# Editing a nanobody against a RelE/ParE family toxin

The target is a type II toxin-antitoxin system RelE/ParE family toxin from an unclassified Erythrobacter.

Target sequence: MRLVVRPSVRRDLALIWTDTANRWGIDQADAYVAAINARFGGIADFPSSYPEYRSKRAAFRKAASGEHLIFYVVTADRVEVVRVLHNRMDVDEMLG

Starting nanobody, numbered sequentially along the chain: EVQLVESGGGLVQAGGSLRLSCVASGITSGLSRMAWYRQPPGNERDWVATIRGDGTSYADSVKGRFTVSRDNAKNTLYLQMNSLEPEDTATYYCWDFTRLIWGQGTLVTVSS

In silico complex, binder last:
């Protein structure tokens, strides 16, 4: 299935990379973000494999990678990644 | 519209070498942070290598055998693959971190 990534995810991944690099170094940051990106491939291949998540405003699906959750929606012909958020964030507020 | 197109895949004997290319079209600002992934038949995509402005990183399984590089004047990402093993058989994809897009993939088959 075709994967589309919303612009907000670019900022999410940049912040995740920077935080990981500052705490554990550049090689760890590359590996950690690489695992998140690999999960985008799994989402595109098997979009119904991951749990549903209902926010106050909409329904999403979520896939975990490390300490982060990838939130996406499925349409008839594509998957849209909406956000990548730390699992301890207030997701309803961040999904806005 | 930005597109990534991989090429250079094919059939190669174990111990051999291949050089993959990924050409980015529809961009004006050059390549920044890019990566190679591979998807073995029937499996999820695995990370292979990342190239950034300030360095490179490799998965343990390819370290010392694969080299990622780029030519920003040509908007092209490369993967030099040496000492290929049957376990390297996969469809290889490039990934653009800035634009969050995949290429179409190029198949590499390593025969014993």
């Amino acid at each position: 299935m075709r994967l589309v990534v919303r612009p907000s995810v670019r900022r999410d991944l940049a912040l995740i990379w920077t935080d990981t690099a500052n705490r554990w170094g550049i090689d760890q940051a590359d590996a950690y973000v690489a695992a998140i990106n690999a999960r985008f491939g799994g989402i595109a291949d098997f979009p119904s494999s991951y749990p549903e998540y209902r926010s106050k405003r909409a329904a999403f699906r979520k896939a975990a990678s490390g300490e982060h959750l990838i939130f996406y929606v499925v349409t008839a012909d594509r998957v849209e990644v909406v956000r990548v958020l730390h699992n301890r964030m207030d997701v309803d507020e961040m999904l806005g | 519209e930005v597109q990534l197109v991989e090429s250079g895949g094919g059939l190669v004997q174990a111990g051999g070498s291949l050089r993959l290319s990924c050409v980015a079209s529809g961009i004006t600002s050059g390549l920044s942070r890019m990566a190679w992934y591979r998807q073995p038949p029937g499996n999820e995509r695995d990370w292979v290598a990342t190239i950034r402005g300030d360095g490179t990183s490799y998965a343990d399984s390819v370290k010392g055998r694969f080299t990622v590089s780029r030519d920003n004047a040509k908007n092209t990402l490369y993967l030099q693959m040496n000492s290929l093993e049957p376990e390297d058989t996969a469809t290889y994809y490039c990934w653009d971190f800035t634009r969050l897009i995949w290429g179409q993939g190029t198949l590499v088959t390593v025969s014993s």

All structures and binding outcomes here are computational predictions, with no measurements behind them.

## Design 1: F97I

What happens when the binder's CDR3 residue F97 becomes isoleucine?

Prediction: The effect is negative relative to the parent, the best design so far, which here is the starting nanobody. F97 rests against target V33, whereas the variant cannot be placed reliably on the target. The smaller, branched side chain may cover that helix surface less well in this setting.

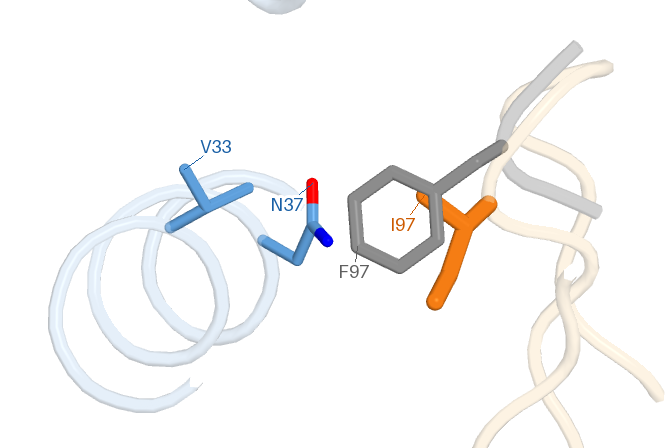
F97I near target V33 and N37, with the old side chain gray, the new one orange and target residues blue. These views use one predicted model apiece and draw its polar contacts as dashes; the text goes by what most predictions agree on, which may be fewer bonds.

## Design 2: L100F

How does the binder fare with phenylalanine at CDR3 position 100?

Prediction: The effect is neutral, so the parent stays. L100 touches target V5 and R10, and the ring extends that reach to L13 and F40. Meanwhile, binder Y37 loses its packing against target N37, and binder Q39 its hydrogen bond to target D45. These losses may cancel the added hydrophobic contact.

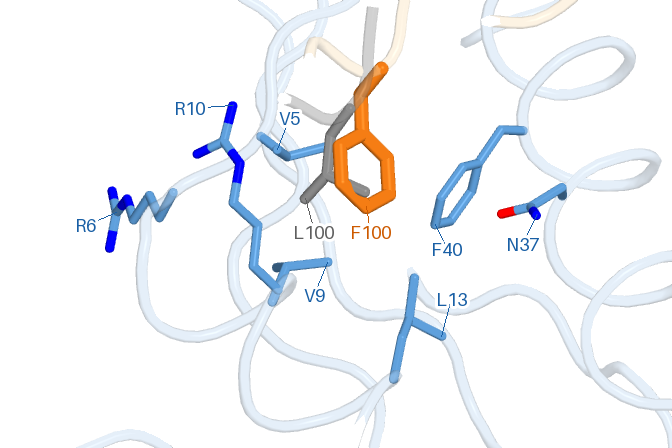
L100F with target V5, R10, L13, F40 and their neighbors.

## Design 3: T98D

What does an acidic residue do at CDR3 position 98?

Prediction: Little changes, and the edit is not kept. Threonine and aspartate both hydrogen-bond to target R10 through the backbone, which needs no particular side chain. The new charge forms no salt bridge with that arginine, and binder Y37 stops packing against target N37.

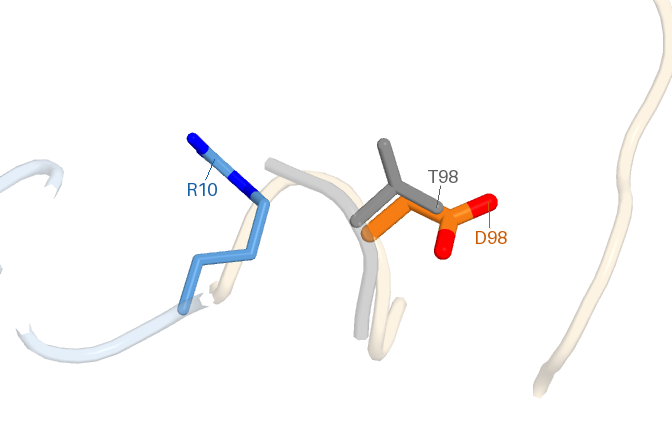
T98D beside target R10.

## Design 4: F97W

What follows from enlarging the CDR3 ring at position 97 to tryptophan?

Prediction: The design comes out about level with the parent, which stays. Tryptophan keeps phenylalanine's contact with target V33 and also reaches L13 and N37. There is apparently room for it, but touching more of the target brings no predicted gain here.

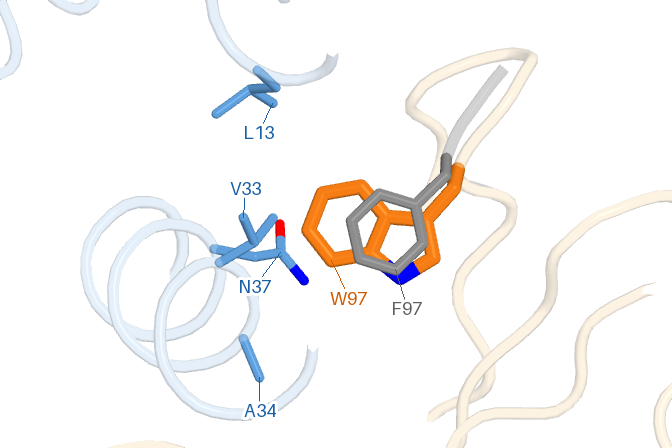
F97W with target L13, V33, A34 and N37.

## Design 5: L100E

How does glutamate compare with leucine at CDR3 position 100?

Prediction: Its effect is negative, and L100 stays. Leucine lies against target V5 and R10, while the glutamate variant has no dependable binding arrangement. Although R10 offers an opposite charge, the surroundings are largely hydrophobic, so burying a carboxylate there is probably costly.

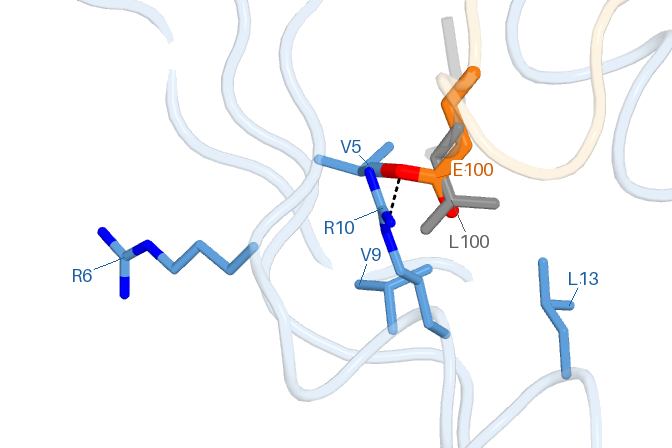
L100E with target V5, R6, V9, R10 and L13.

## Design 6: W95M

What happens when methionine replaces W95 at the base of CDR3?

Prediction: The edit has a negative effect and is dropped. Tryptophan presses against target N37 and F40, but with methionine the modelled complex becomes uncertain. A slender, flexible chain may be a poor substitute for a broad, rigid ring against this helix.

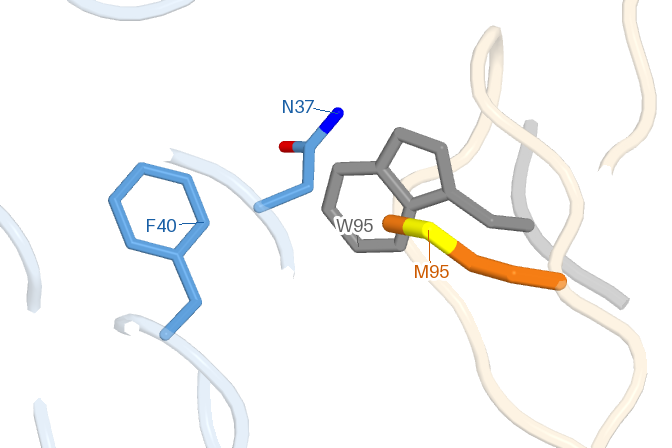
W95M beside target N37 and F40.

## Design 7: T50D and W95F

What comes of pairing aspartate in CDR2 with phenylalanine in CDR3?

Prediction: Together they have a negative effect, and neither is kept. In the parent, T50 touches target D30, and W95 meets target N37 and F40. The variant gives no trustworthy contacts to compare. D50 could repel D30, and F95 offers a smaller ring, but neither edit is tested alone, so the blame cannot be assigned.

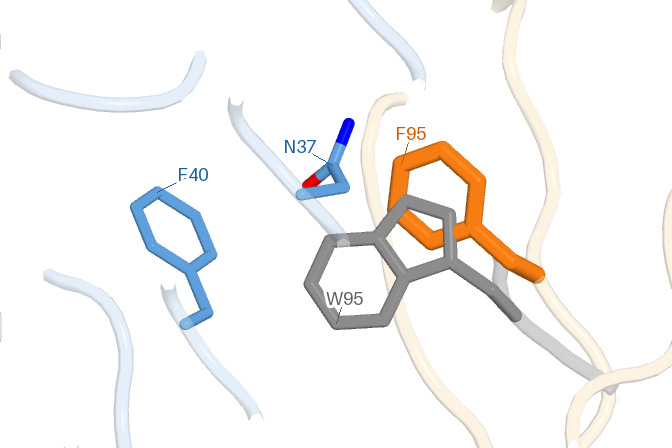
The W95F edit beside target N37 and F40.

## Design 8: T50K

What does lysine do at CDR2 position 50?

Prediction: The effect is negative, leaving T50 in place. Threonine sits against target D30, so a salt bridge from lysine seems plausible, yet no reliable complex emerges. The space may suit a compact, uncharged side chain better than a long, charged one.

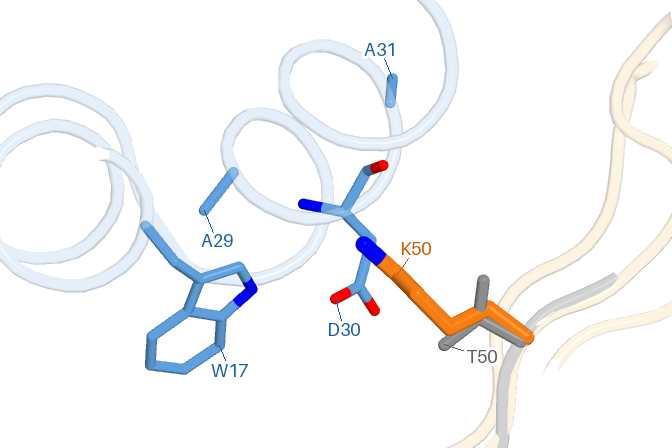
T50K overlaid on the parent's pose, with target W17, A29, D30 and A31.

## Design 9: R33G

How does the binder respond when R33 in CDR1 becomes glycine?

Prediction: The effect is negative, so arginine is retained. R33 lies against target W17, and the glycine variant's position on the target is unclear. Removing the side chain takes away that contact and may also loosen the binder's backbone.

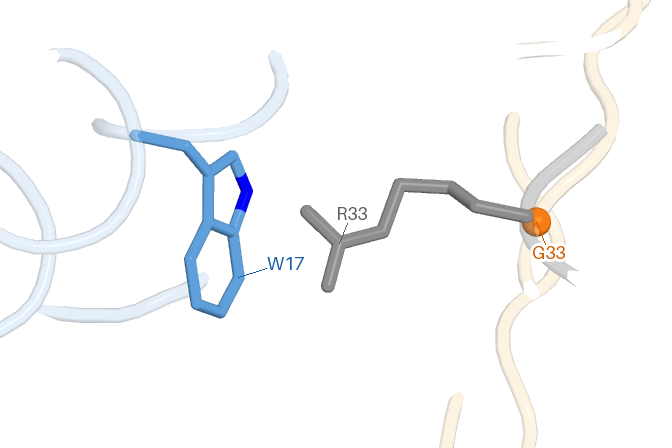
R33G beside target W17.

## Design 10: F97I and L100I

What happens with isoleucine at both positions 97 and 100 of CDR3?

Prediction: The effect is positive, and this design becomes the parent. Where F97 rests on target V33, I97 only grazes target N37. I100 keeps leucine's contact with target V5 and trades R10 for the hydrophobic L13 and F40. In the binder's framework, R45 gains a salt bridge to target D45 and W102 settles against target L3 and F40, although Y37 loses its packing with target N37.

F97I alone is unfavorable, so its effect depends on context. L100I is never tested alone, and the credit belongs to the pair, which may let the binder seat itself differently.

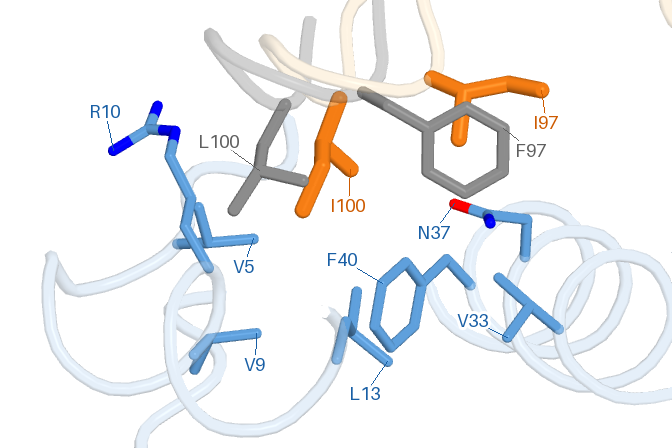
F97I and L100I with target V5, R10, L13, V33, N37 and F40.

## Design 11: I100A

What follows from shortening CDR3 residue I100 to alanine?

Prediction: The effect is strongly negative, and I100 stays. Isoleucine nestles among target V5, L13 and F40, whereas the alanine variant cannot be positioned with confidence. A methyl group probably leaves this patch underfilled. With the leucine, phenylalanine and glutamate results, this suggests a need for a sizeable hydrophobic side chain.

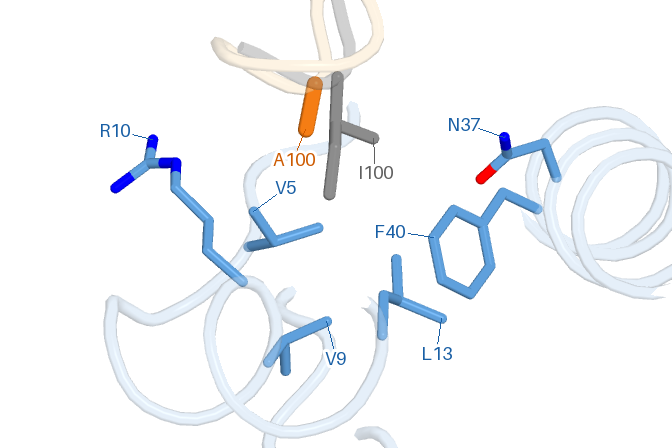
I100A with target V5, L13, F40 and their neighbors.

## Design 12: T50I

How does isoleucine compare with threonine at CDR2 position 50?

Prediction: A large positive effect makes this the new parent. Both residues touch target D30, so the contacts alone do not explain the gain. Isoleucine keeps threonine's branching but lacks its hydroxyl, which may make it easier to bury. That reading also fits the unfavorable designs carrying a charge here.

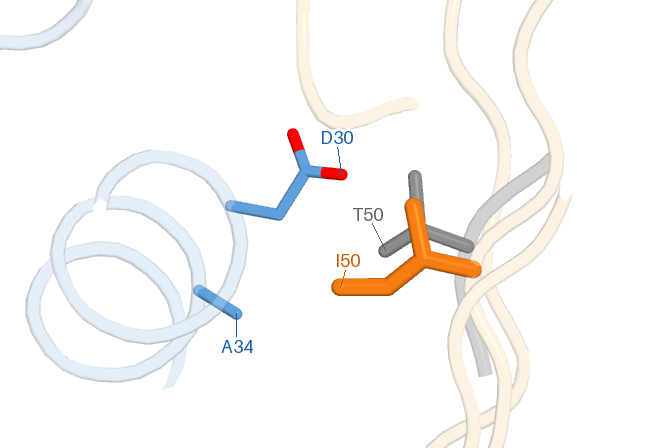
T50I beside target D30 and A34.

## Design 13: G55S

What happens when G55 in CDR2 gains a serine side chain?

Prediction: The effect is strongly negative, and glycine is kept. G55 has no consistent contact with the target, yet the serine variant yields no reliable complex. Contacts offer no explanation, though the loop may need a backbone shape that glycine adopts more easily.

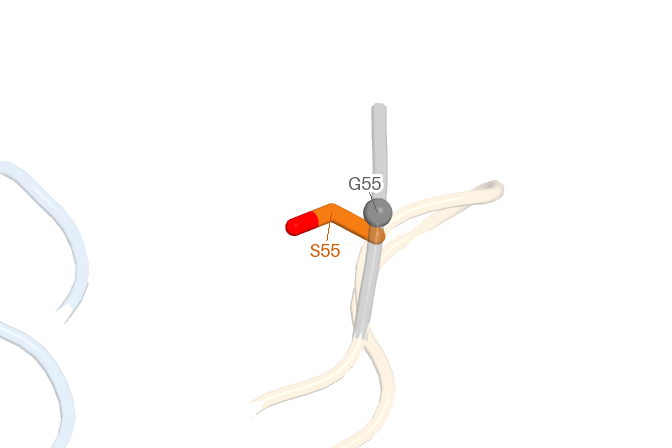
G55S, with no target residue close enough to be drawn.

## Design 14: I97Y

How does tyrosine fare at CDR3 position 97?

Prediction: It has a large negative effect, so I97 remains. In this parent, isoleucine only brushes target V33, A34 and N37, and with tyrosine the binding arrangement is uncertain. Size alone is an incomplete explanation, since phenylalanine and tryptophan both fit the starting design. The hydroxyl may be hard to accommodate, or the edits kept since then may leave less room.

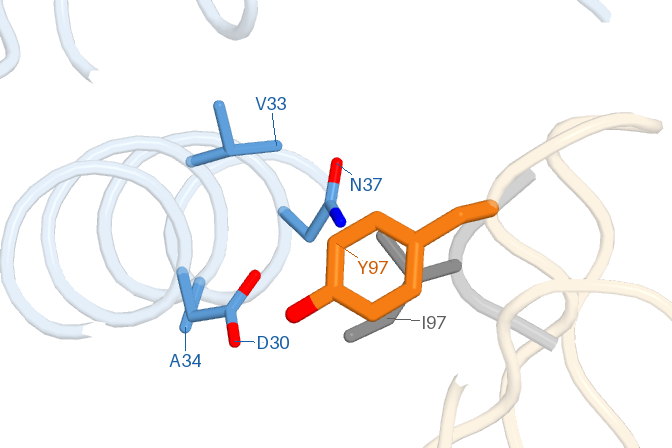
I97Y with target D30, V33, A34 and N37.

## Design 15: T98W

What does tryptophan do at CDR3 position 98?

Prediction: The effect is positive, and the edit joins the parent. T98 by now makes only glancing contact with target R10. W98 forms a backbone hydrogen bond to R10 and lays its ring against target L13, A14 and W17, covering nonpolar surface that neither threonine nor aspartate engages. That coverage may explain the gain, along with changes nearby: binder Y37 packs against target N37 again, and binder I97 gains contact with target A34 and a backbone hydrogen bond to N37.

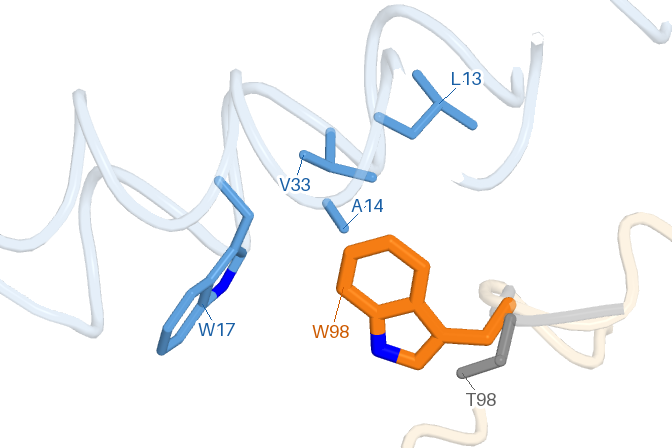
T98W with target L13, A14, W17 and V33.

## Design 16: R52Y

What comes of replacing R52 in CDR2 with tyrosine?

Prediction: The effect is strongly negative, and the parent stands. R52 touches target I26 and forms salt bridges with target D27 and D30. Tyrosine keeps only the I26 contact, and binder I97 also loses its contact with target A34 and its hydrogen bond to N37. The missing charge pairing is the likeliest cause.

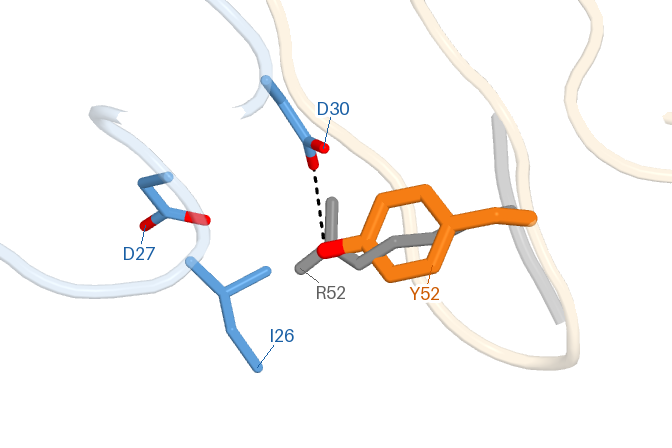
R52Y with target I26, D27 and D30.

## What this target wants from a binder

The best design overall is design 15, carrying T50I, F97I, T98W and L100I. Its predicted binding is far better than the starting nanobody's, and its interface is modelled with confidence.

Final sequence: EVQLVESGGGLVQAGGSLRLSCVASGITSGLSRMAWYRQPPGNERDWVAIIRGDGTSYADSVKGRFTVSRDNAKNTLYLQMNSLEPEDTATYYCWDIWRIIWGQGTLVTVSS

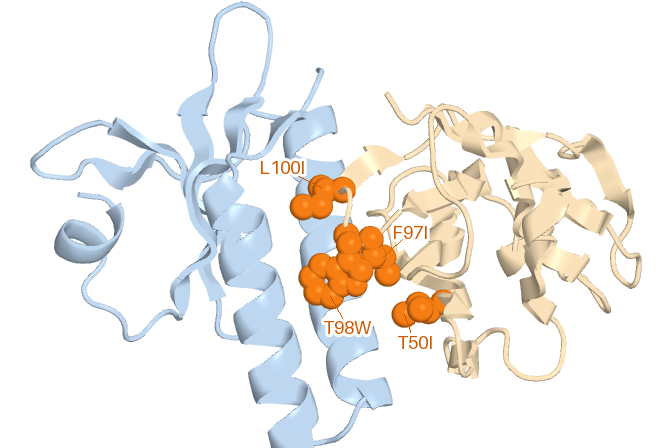
The final complex, with the target pale blue, the binder pale orange and side chains that differ from the start as orange spheres.

The predictions favor hydrophobic coverage from CDR3 and the framework just after it. Binder I100 fills the patch at target V5, L13 and F40, W98 covers target L13, A14 and W17, and W102 lies against target L3, F40, G41 and A44. Tryptophan is preferred at binder position 95, where it meets target N37 and G41. I97 suits the surface at target A34 and N37, but is favored only in designs that also carry I100.

Around the target's acidic D27 and D30, the predictions favor precisely placed positive charge. Binder R52 pairs with both, and R33 now pairs with D30, while position 50 does best with uncharged isoleucine. The framework adds contacts that no edit tests directly: binder Y37 and W47 lie along the helix around target A34, and binder E44 and R45 form salt bridges with target R39 and D45, respectively.

The predictions argue against a charge at binder position 50, alanine or glutamate at 100, methionine at 95 and tyrosine at 97. They also favor keeping R33, R52 and G55, even though that glycine makes no steady contact with the target.